# Editing a minibinder against an AraC family regulator

The target is an AraC family transcriptional regulator from Cytophagales, possibly a single domain of it: MKLLSITDFKDYSFDKKCDVVTIYSNYIMHREFPNGKAYLYHTGSFFIEVLYSSLHRKIQTINAFDDVRMLAPYAETVSLADLNF

The starting binder is a helical miniprotein of 92 residues: MTIEQILVFGGPLLDQVFKDKDPEKLKEEFKILIAFIIGLASKKSGISKEEVKEAFFDFLEERRDEYVEKLREYGNDDGIDFLEEFLESKKQ

Predicted starting complex, target first:
């Protein structure tokens, strides 16, 4: 079966994006910020980031990315100095 | 999830990074990716970051020839130099 493309996902309705997160992706981790949390998932071909606002008590945004540099906020739990490249 | 499973998860992401022929961008992507993978593996397994780093180095070393061949197919000579320099720097 063909993997879901990031381009198709970006055109989905909010409800369909939620179905993909719930049914067709795996939770990886989350990160916190002052008024919310970002939950990171992976579908097997791209990442999905669910931004939850504790201030508004709702999901604000469901983003998708395949650019590895977008992982930087999640990598901050590991000191880059310890990796010494 | 085991350390090996997390490292196998990172393989396709590494392949994506190695397609980038801009050496500055490749280096940035590589650093972010391995920080993410090592942090995730350490957190999920409970194993120290130092031990996970060692496992990651072994993972790459075992696949060195495979990645060098892919980098040649991509025409990414700077990527080959980077990968070999990285692996040599970690042999201590």
């Amino acid at each position: 079966m063909k993997l879901l493309s990031i381009t198709d996902f970006k055109d989905y309705s909010f409800d369909k994006k939620c179905d993909v997160v719930t049914i067709y992706s795996n939770y990886i981790m989350h990160r916190e910020f002052p008024n919310g949390k970002a939950y990171l998932y992976h579908t097997g071909s791209f990442f999905i980031e669910v931004l939850y606002s504790s201030l508004h008590r709702k999901i604000q945004t469901i983003n998708a990315f395949d650019d590895v540099r977008m992982l930087a906020p999640y990598a901050e739990t590991v000191s880059l100095a310890d990796l010494n490249f | 999830m085991t350390i090996e499973q997390i490292l196998v998860f990172g393989g396709p992401l590494l392949d994506q990074v190695f397609k980038d022929k801009d050496p500055e961008k490749l280096k940035e992507e590589f650093k972010i990716l391995i920080a993410f993978i090592i942090g995730l593996a350490s957190k999920k397994s409970g194993i120290s970051k130092e031990e996970v780093k060692e496992a990651f180095f072994d993972f790459l070393e075992e696949r060195r020839d495979e990645y060098v061949e892919k980098l040649r197919e991509y025409g990414n000579d700077d990527g080959i130099d980077f990968l070999e320099e990285f692996l040599e720097s970690k042999k201590q």

All structures and effects on binding here are computed, so they are plausible estimates and not measurements.

The site is largely hydrophobic. The target's strands present I28, M29, L40, H42 and F47. Beside them, loop residues D66 and D67 lead into a helical stretch carrying V68, R69, L71, A72 and Y74. The target's tail then supplies V78, D82, L83, N84 and F85.

Binder helix 2 spans this surface, with I32 against the target's helical stretch and F36 between that stretch and the strands. Helix 1 covers target F47 and V68, while helices 3 and 4 meet the tail. Each step edits the best design so far, called the incumbent, and is compared with it.

## Step 1. Positions 32 and 90

The edits are I to W at position 32 and K to Y at position 90, and predicted binding is far weaker. In the incumbent, I32 rests against target R69, L71 and A72, and binder K90 hydrogen bonds to the backbone of target L83 and N84. The variant cannot be placed reliably on the target. Tryptophan may be too bulky for the space isoleucine fills, though the loss of the lysine could also matter. Neither edit is kept.

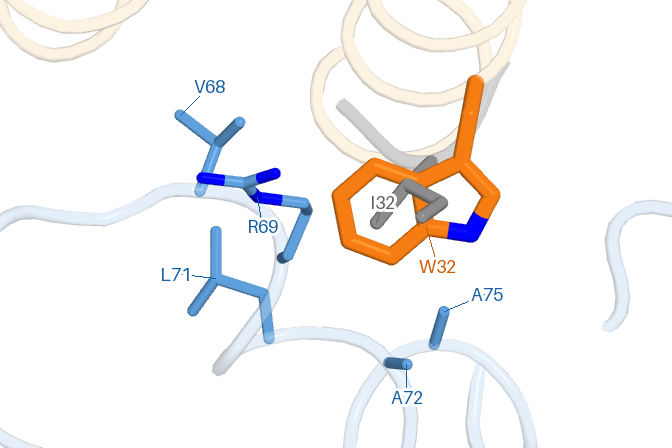
I to W at position 32 beside target V68, R69, L71 and A72, with the old side chain gray, the new one orange and target residues blue. The close-ups each come from a single predicted structure, whose polar contacts are dashed; the text goes by what most predictions agree on, which may be fewer bonds.

## Step 2. Positions 13, 44 and 53

This step combines L to N at position 13, K to Y at position 44 and K to R at position 53. Predicted affinity falls sharply, and the incumbent stays. Binder L13 originally touches target F47, while the lysines at 44 and 53 hydrogen bond to the backbone of target I28 and D82, respectively. No dependable pose emerges for the variant. A polar asparagine is probably a poor partner for the phenylalanine ring, but any of these edits could be responsible.

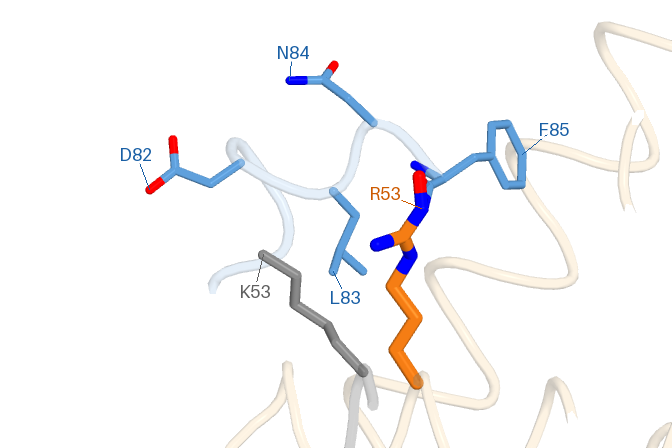
K to R at position 53, with target D82, L83, N84 and F85.

## Step 3. Positions 29 and 36

Changing E to Q at position 29 and F to Y at position 36 is predicted to be damaging. Binder Q29 still touches target R69 and removes a negative charge near target D67, which looks helpful. However, binder F36 lies among target L40, F47, L71 and Y74, and the tyrosine keeps only F47 and L71. Its hydroxyl may be hard to accommodate in this greasy hollow. Both edits are dropped.

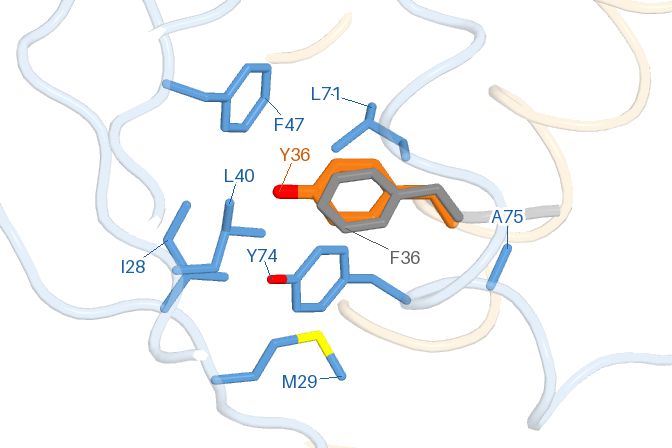
F to Y at position 36, with target L40, F47, L71 and Y74.

## Step 4. Positions 16, 32 and 53

With Q to Y at position 16, I to T at position 32 and K to F at position 53, predicted binding is much weaker. The aromatic residues replace side chains that hydrogen bond to the backbone of target D66 and D82, and threonine offers less nonpolar surface to target L71 and A72. These are possible costs only, since the variant's position on the target is uncertain. The incumbent stands.

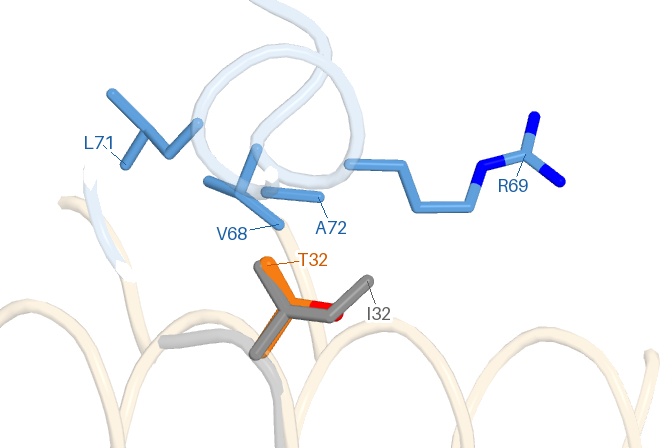
I to T at position 32, with target V68, R69, L71 and A72.

## Step 5. Positions 30, 40 and 86

The edits F to M at position 30, L to M at position 40 and F to V at position 86 are predicted to be tolerated, with essentially no change in binding. Binder M40 meets target I28 as the leucine does. Binder position 30 loses steady contact with target F85, but V86 still reaches that residue and binder K31 gains a hydrogen bond to its backbone. Gains and losses may cancel, and the edits are not carried forward.

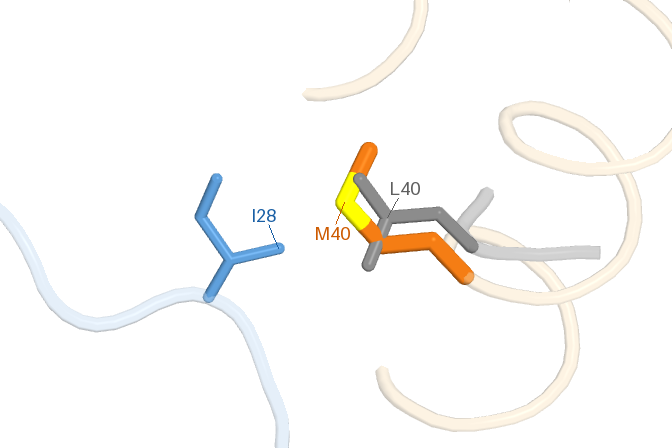
L to M at position 40, with target I28.

## Step 6. Positions 13 and 36

After L to Y at position 13 and F to A at position 36, predicted affinity falls steeply. Both original side chains lie against target F47, and the variant has no trustworthy pose. Alanine would probably leave the hollow around target L40, L71 and Y74 empty, while tyrosine might crowd its neighbors. Neither edit is retained.

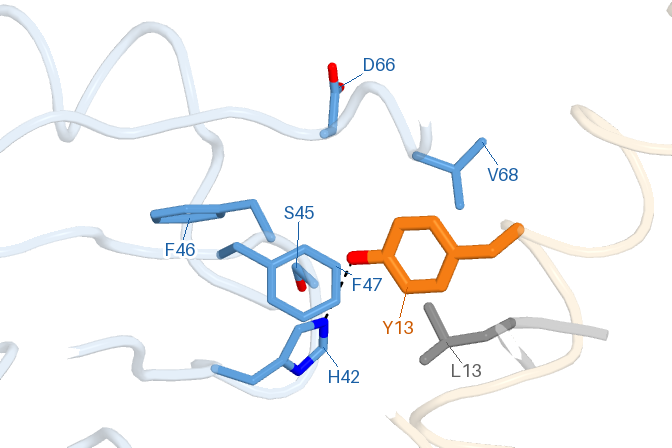
L to Y at position 13, with target H42, F47, D66 and V68.

## Step 7. Positions 16 and 29

Here the edits are Q to E at position 16 and E to P at position 29, and predicted binding is weaker. Binder E16 loses the hydrogen bond to the backbone of target D66, plausibly because glutamate lacks glutamine's donor group. The proline still touches target R69, but binder K25 and E28 no longer do, suggesting that it disturbs helix 2. The starting design remains the incumbent.

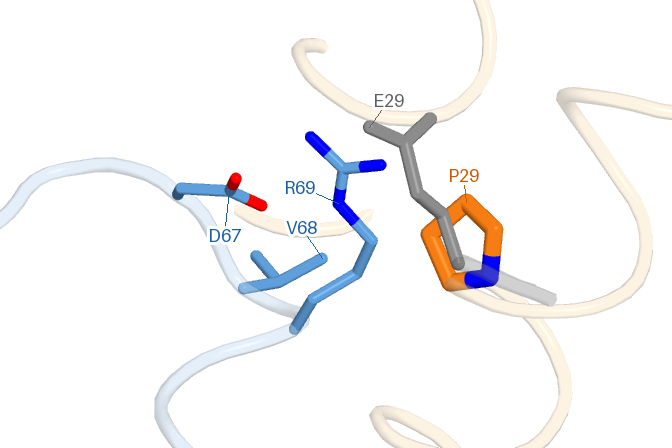
E to P at position 29, with target D67, V68 and R69.

## Step 8. Positions 49 and 90

With K to L at position 49 and K to R at position 90, predicted affinity rises. Binder L49 keeps the contact with target V78, and a leucine probably suits that nonpolar partner better. Binder L40 also gains contact with target M29. The arginine gives up the hydrogen bonds to the backbone of target L83 and N84, so these appear dispensable. Both edits enter the incumbent.

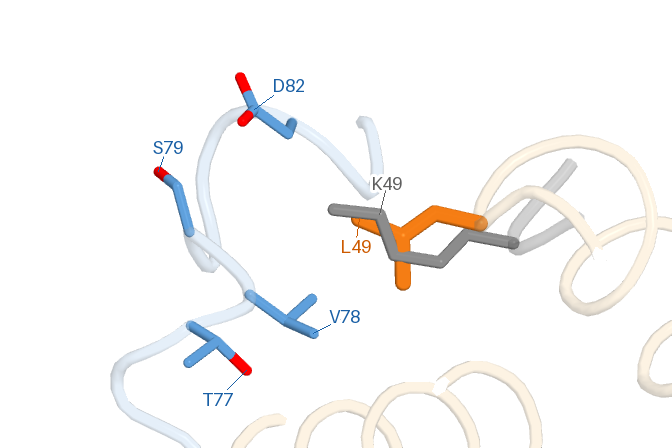
K to L at position 49, with target T77, V78, S79 and D82.

## Step 9. Positions 38 and 49

Changing I to E at position 38 and L to F at position 49 is predicted to be very damaging. Binder F49 still lies on target V78. The isoleucine at 38 only grazes target L83, and the glutamate brushes both V78 and L83. These small differences do not explain so large an effect, although a charge beside nonpolar residues could be costly. The edits are discarded.

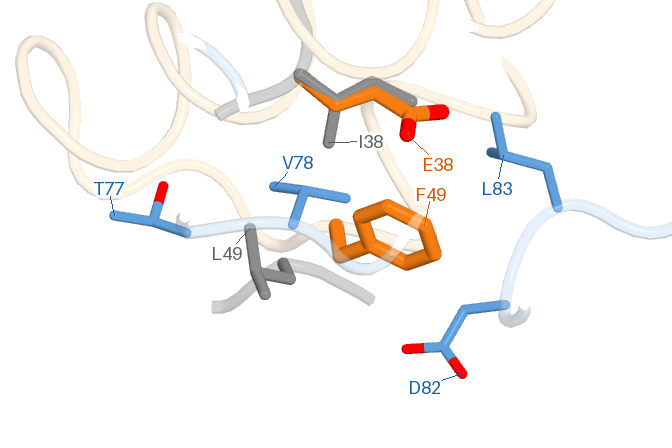
I to E at position 38 and L to F at position 49, with target V78, D82 and L83.

## Step 10. Positions 29, 34 and 57

This step combines E to L at position 29, I to F at position 34 and F to Y at position 57. Predicted binding is stronger, and all three are kept. Binder L29 lies against target R69 without placing a like charge near target D67. Binder F34 retains target L83 and F85, perhaps covering them more fully, while position 57 has no consistent target contact before or after. Elsewhere, binder L13 and Q16 gain contact with target V68, though binder E28 loses a salt bridge to target R69. No single edit can be credited.

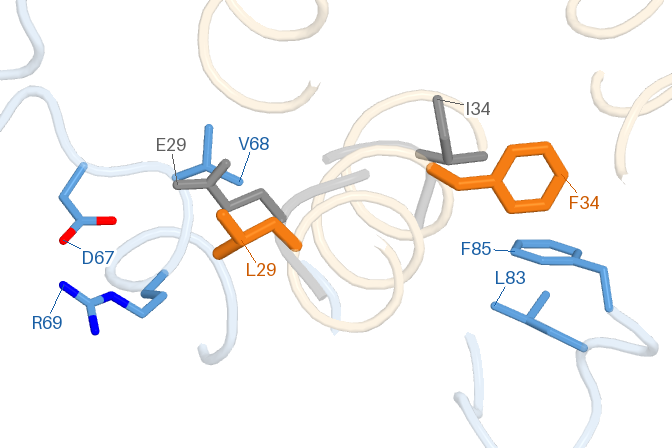
E to L at position 29 and I to F at position 34, with target D67, R69, L83 and F85.

## Step 11. Positions 32, 34 and 67

The edits are I to V at position 32, F to I at position 34 and Y to F at position 67, and predicted affinity falls greatly. The incumbent's I32 touches target V68, L71 and A72, whereas valine reaches only A72. Binder I34 keeps target F85 but loses L83. Neither residue at binder position 67 engages the target steadily, so reduced packing at 32 and 34 is the likelier cause. The incumbent is unchanged.

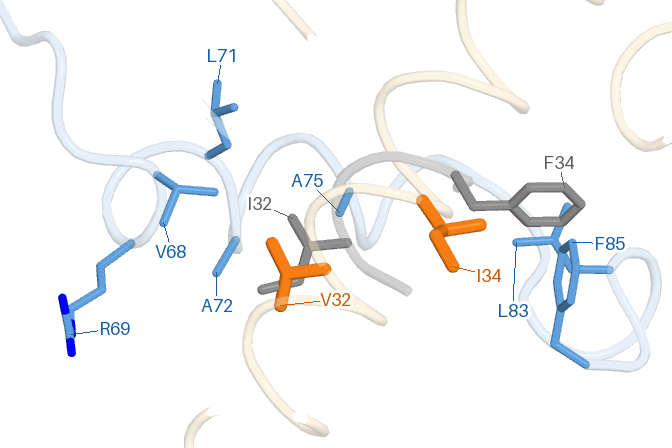
I to V at position 32 and F to I at position 34, with target V68, L71, A72, L83 and F85.

## Step 12. Positions 31 and 32

Pairing K to Y at position 31 with I to V at position 32 makes predicted binding far weaker. The tyrosine touches target F85 but loses the lysine's hydrogen bond to that residue's backbone and its contact with target L83. Valine again reaches only target A72. The repetition suggests that isoleucine's extra carbon matters, although valine is never tested alone. Both edits are dropped.

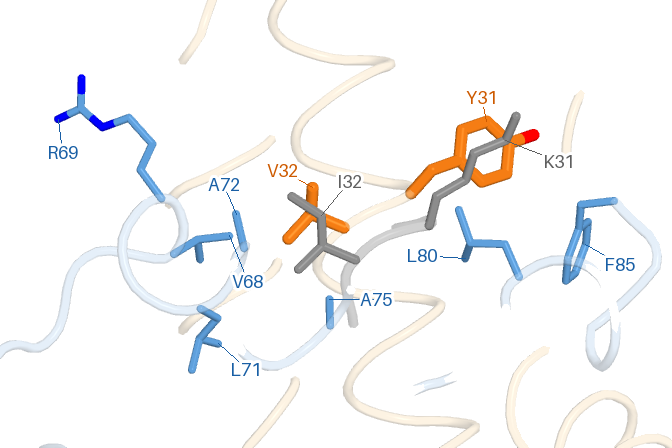
I to V at position 32 and K to Y at position 31, with target V68, L71, A72, L80 and F85.

## Step 13. Positions 17 and 86

The edits V to L at position 17 and F to K at position 86 are predicted to be severely damaging. The new residues keep their respective partners, target V68 and F85, but binder Q16 stops packing against target V68 and binder K31 loses its hydrogen bond to target F85. Other contacts form along the tail, so the cause is unclear. Since valine at 86 is tolerated in step 5, the added charge may matter more than the missing ring. The incumbent stays.

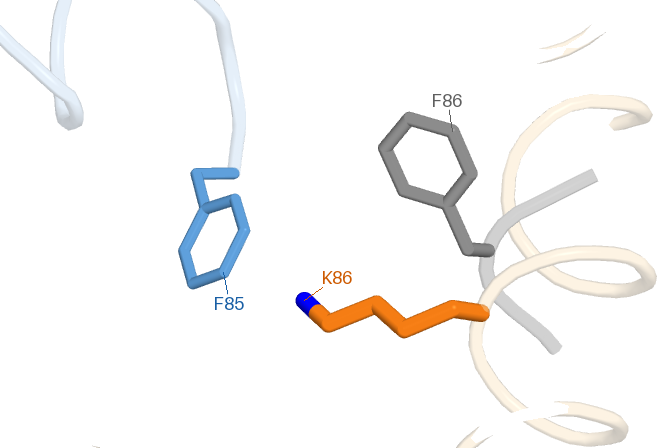
F to K at position 86, with target F85.

## Step 14. Positions 31 and 34

Changing K to L at position 31 and F to Y at position 34 is predicted to be advantageous. Both positions give up target F85 and keep target L83. Binder A35 now also touches L83, binder K53 hydrogen bonds to the backbone of target D82, and binder E85 meets target F85. The tail seems to settle with L83 better enclosed. This variant becomes the incumbent.

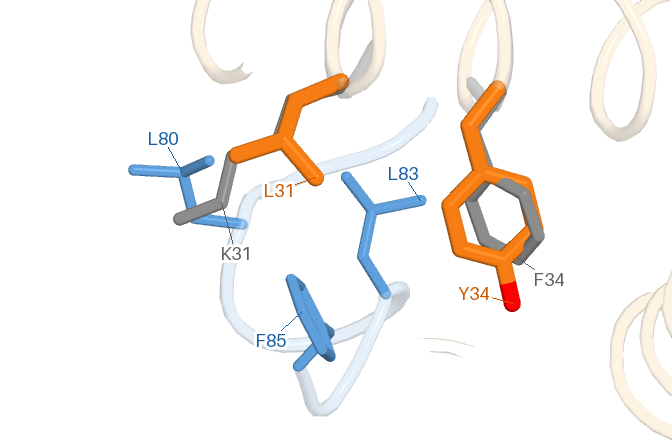
K to L at position 31 and F to Y at position 34, with target L80, L83 and F85.

## Step 15. Positions 9 and 40

With F to H at position 9 and L to Y at position 40, predicted affinity falls. Binder F9 covers target H42 and F47, but the more polar histidine holds neither steadily. Binder Y40 keeps target I28 and adds M29, while binder K44 loses its hydrogen bond to the I28 backbone. The losses apparently outweigh the added packing, and neither edit is kept.

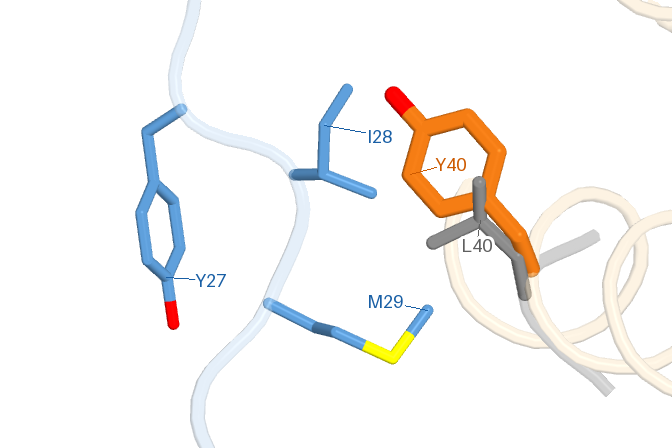
L to Y at position 40, with target Y27, I28 and M29.

## Step 16. Positions 9, 33 and 36

This step makes the edits F to Y at position 9, L to I at position 33 and F to M at position 36. Predicted binding is much weaker, and the incumbent stands. No reliable complex is predicted, so only the old contacts offer clues. Binder L33 merely skims target V68 and L71, whereas F36 nestles among target M29, L40, L71 and Y74. A flexible methionine may fill that space poorly, and a hydroxyl at position 9 may add to the cost.

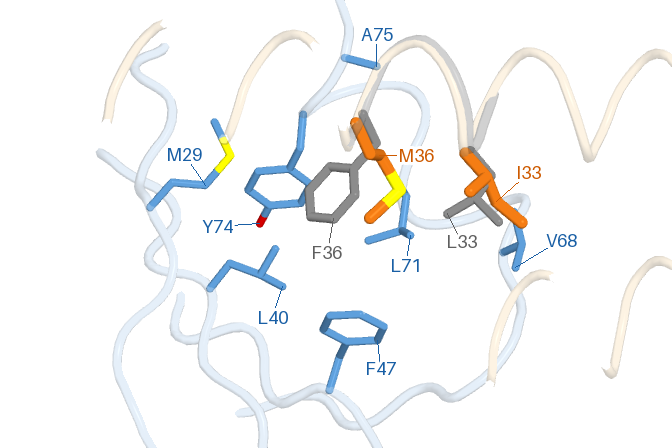
F to M at position 36 and L to I at position 33, overlaid on the incumbent's pose, with target M29, L40, V68, L71 and Y74.

## Step 17. Positions 34 and 49

The edits Y to I at position 34 and L to K at position 49 restore two starting residues, and predicted affinity falls sharply. Binder I34 touches target F85 in place of L83, and binder L31 and A35 lose L83 too. Binder K49 trades packing on target V78 and D82 for a salt bridge to D82, while binder K53 loses its hydrogen bond there. The new charge pair seems a poor substitute for nonpolar contact. Both edits are discarded.

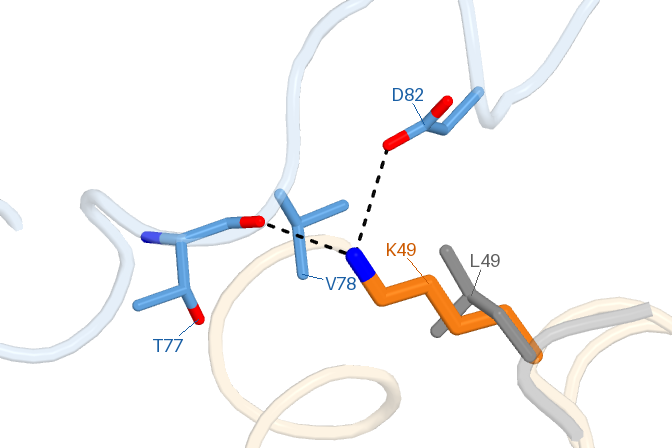
L to K at position 49, with target T77, V78 and D82.

## The resulting design

The best design overall is the incumbent from step 14: MTIEQILVFGGPLLDQVFKDKDPEKLKELFLILYAFIIGLASKKSGISLEEVKEAFYDFLEERRDEYVEKLREYGNDDGIDFLEEFLESRKQ

It carries L49 and R90 from step 8, L29 and Y57 from step 10, and L31 and Y34 from step 14. Its interface is modelled with confidence, and its predicted binding is far stronger than that of the start.

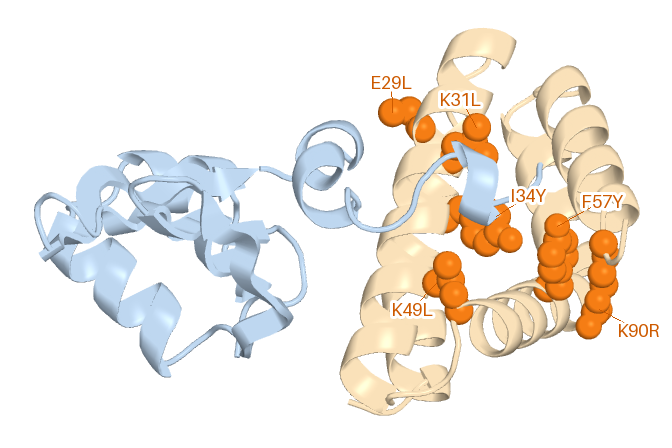
The whole final complex, with the target pale blue, the binder pale orange and side chains that differ from the start as orange spheres.

## What this target wants from a binder

Every step changes several residues, so preferences at single positions are inferences. At the center, the predictions favor a close nonpolar fit: binder I32 against target V68, R69, L71 and A72, and binder F36 among target M29, L40, L71 and Y74. Every variant that replaces either has weaker predicted binding.

Along the target's tail, they favor leucine at binder position 31 and an aromatic residue at 34 around target L83, with I38 and L49 against target V78 and a nonpolar residue at binder position 86 beside target F85. Elsewhere, they favor hydrophobic residues at binder positions 9 and 13 over target F47, leucine at 29 against target R69, and leucine or methionine at 40 on target I28. Binder Q16, K44 and K53 appear worth keeping as hydrogen bond donors to the target's backbone.

The predictions argue against resizing binder positions 32 and 36, putting proline in helix 2, and introducing polar or charged side chains at positions 9, 13, 38, 49 and 86, where the binder faces nonpolar parts of the target.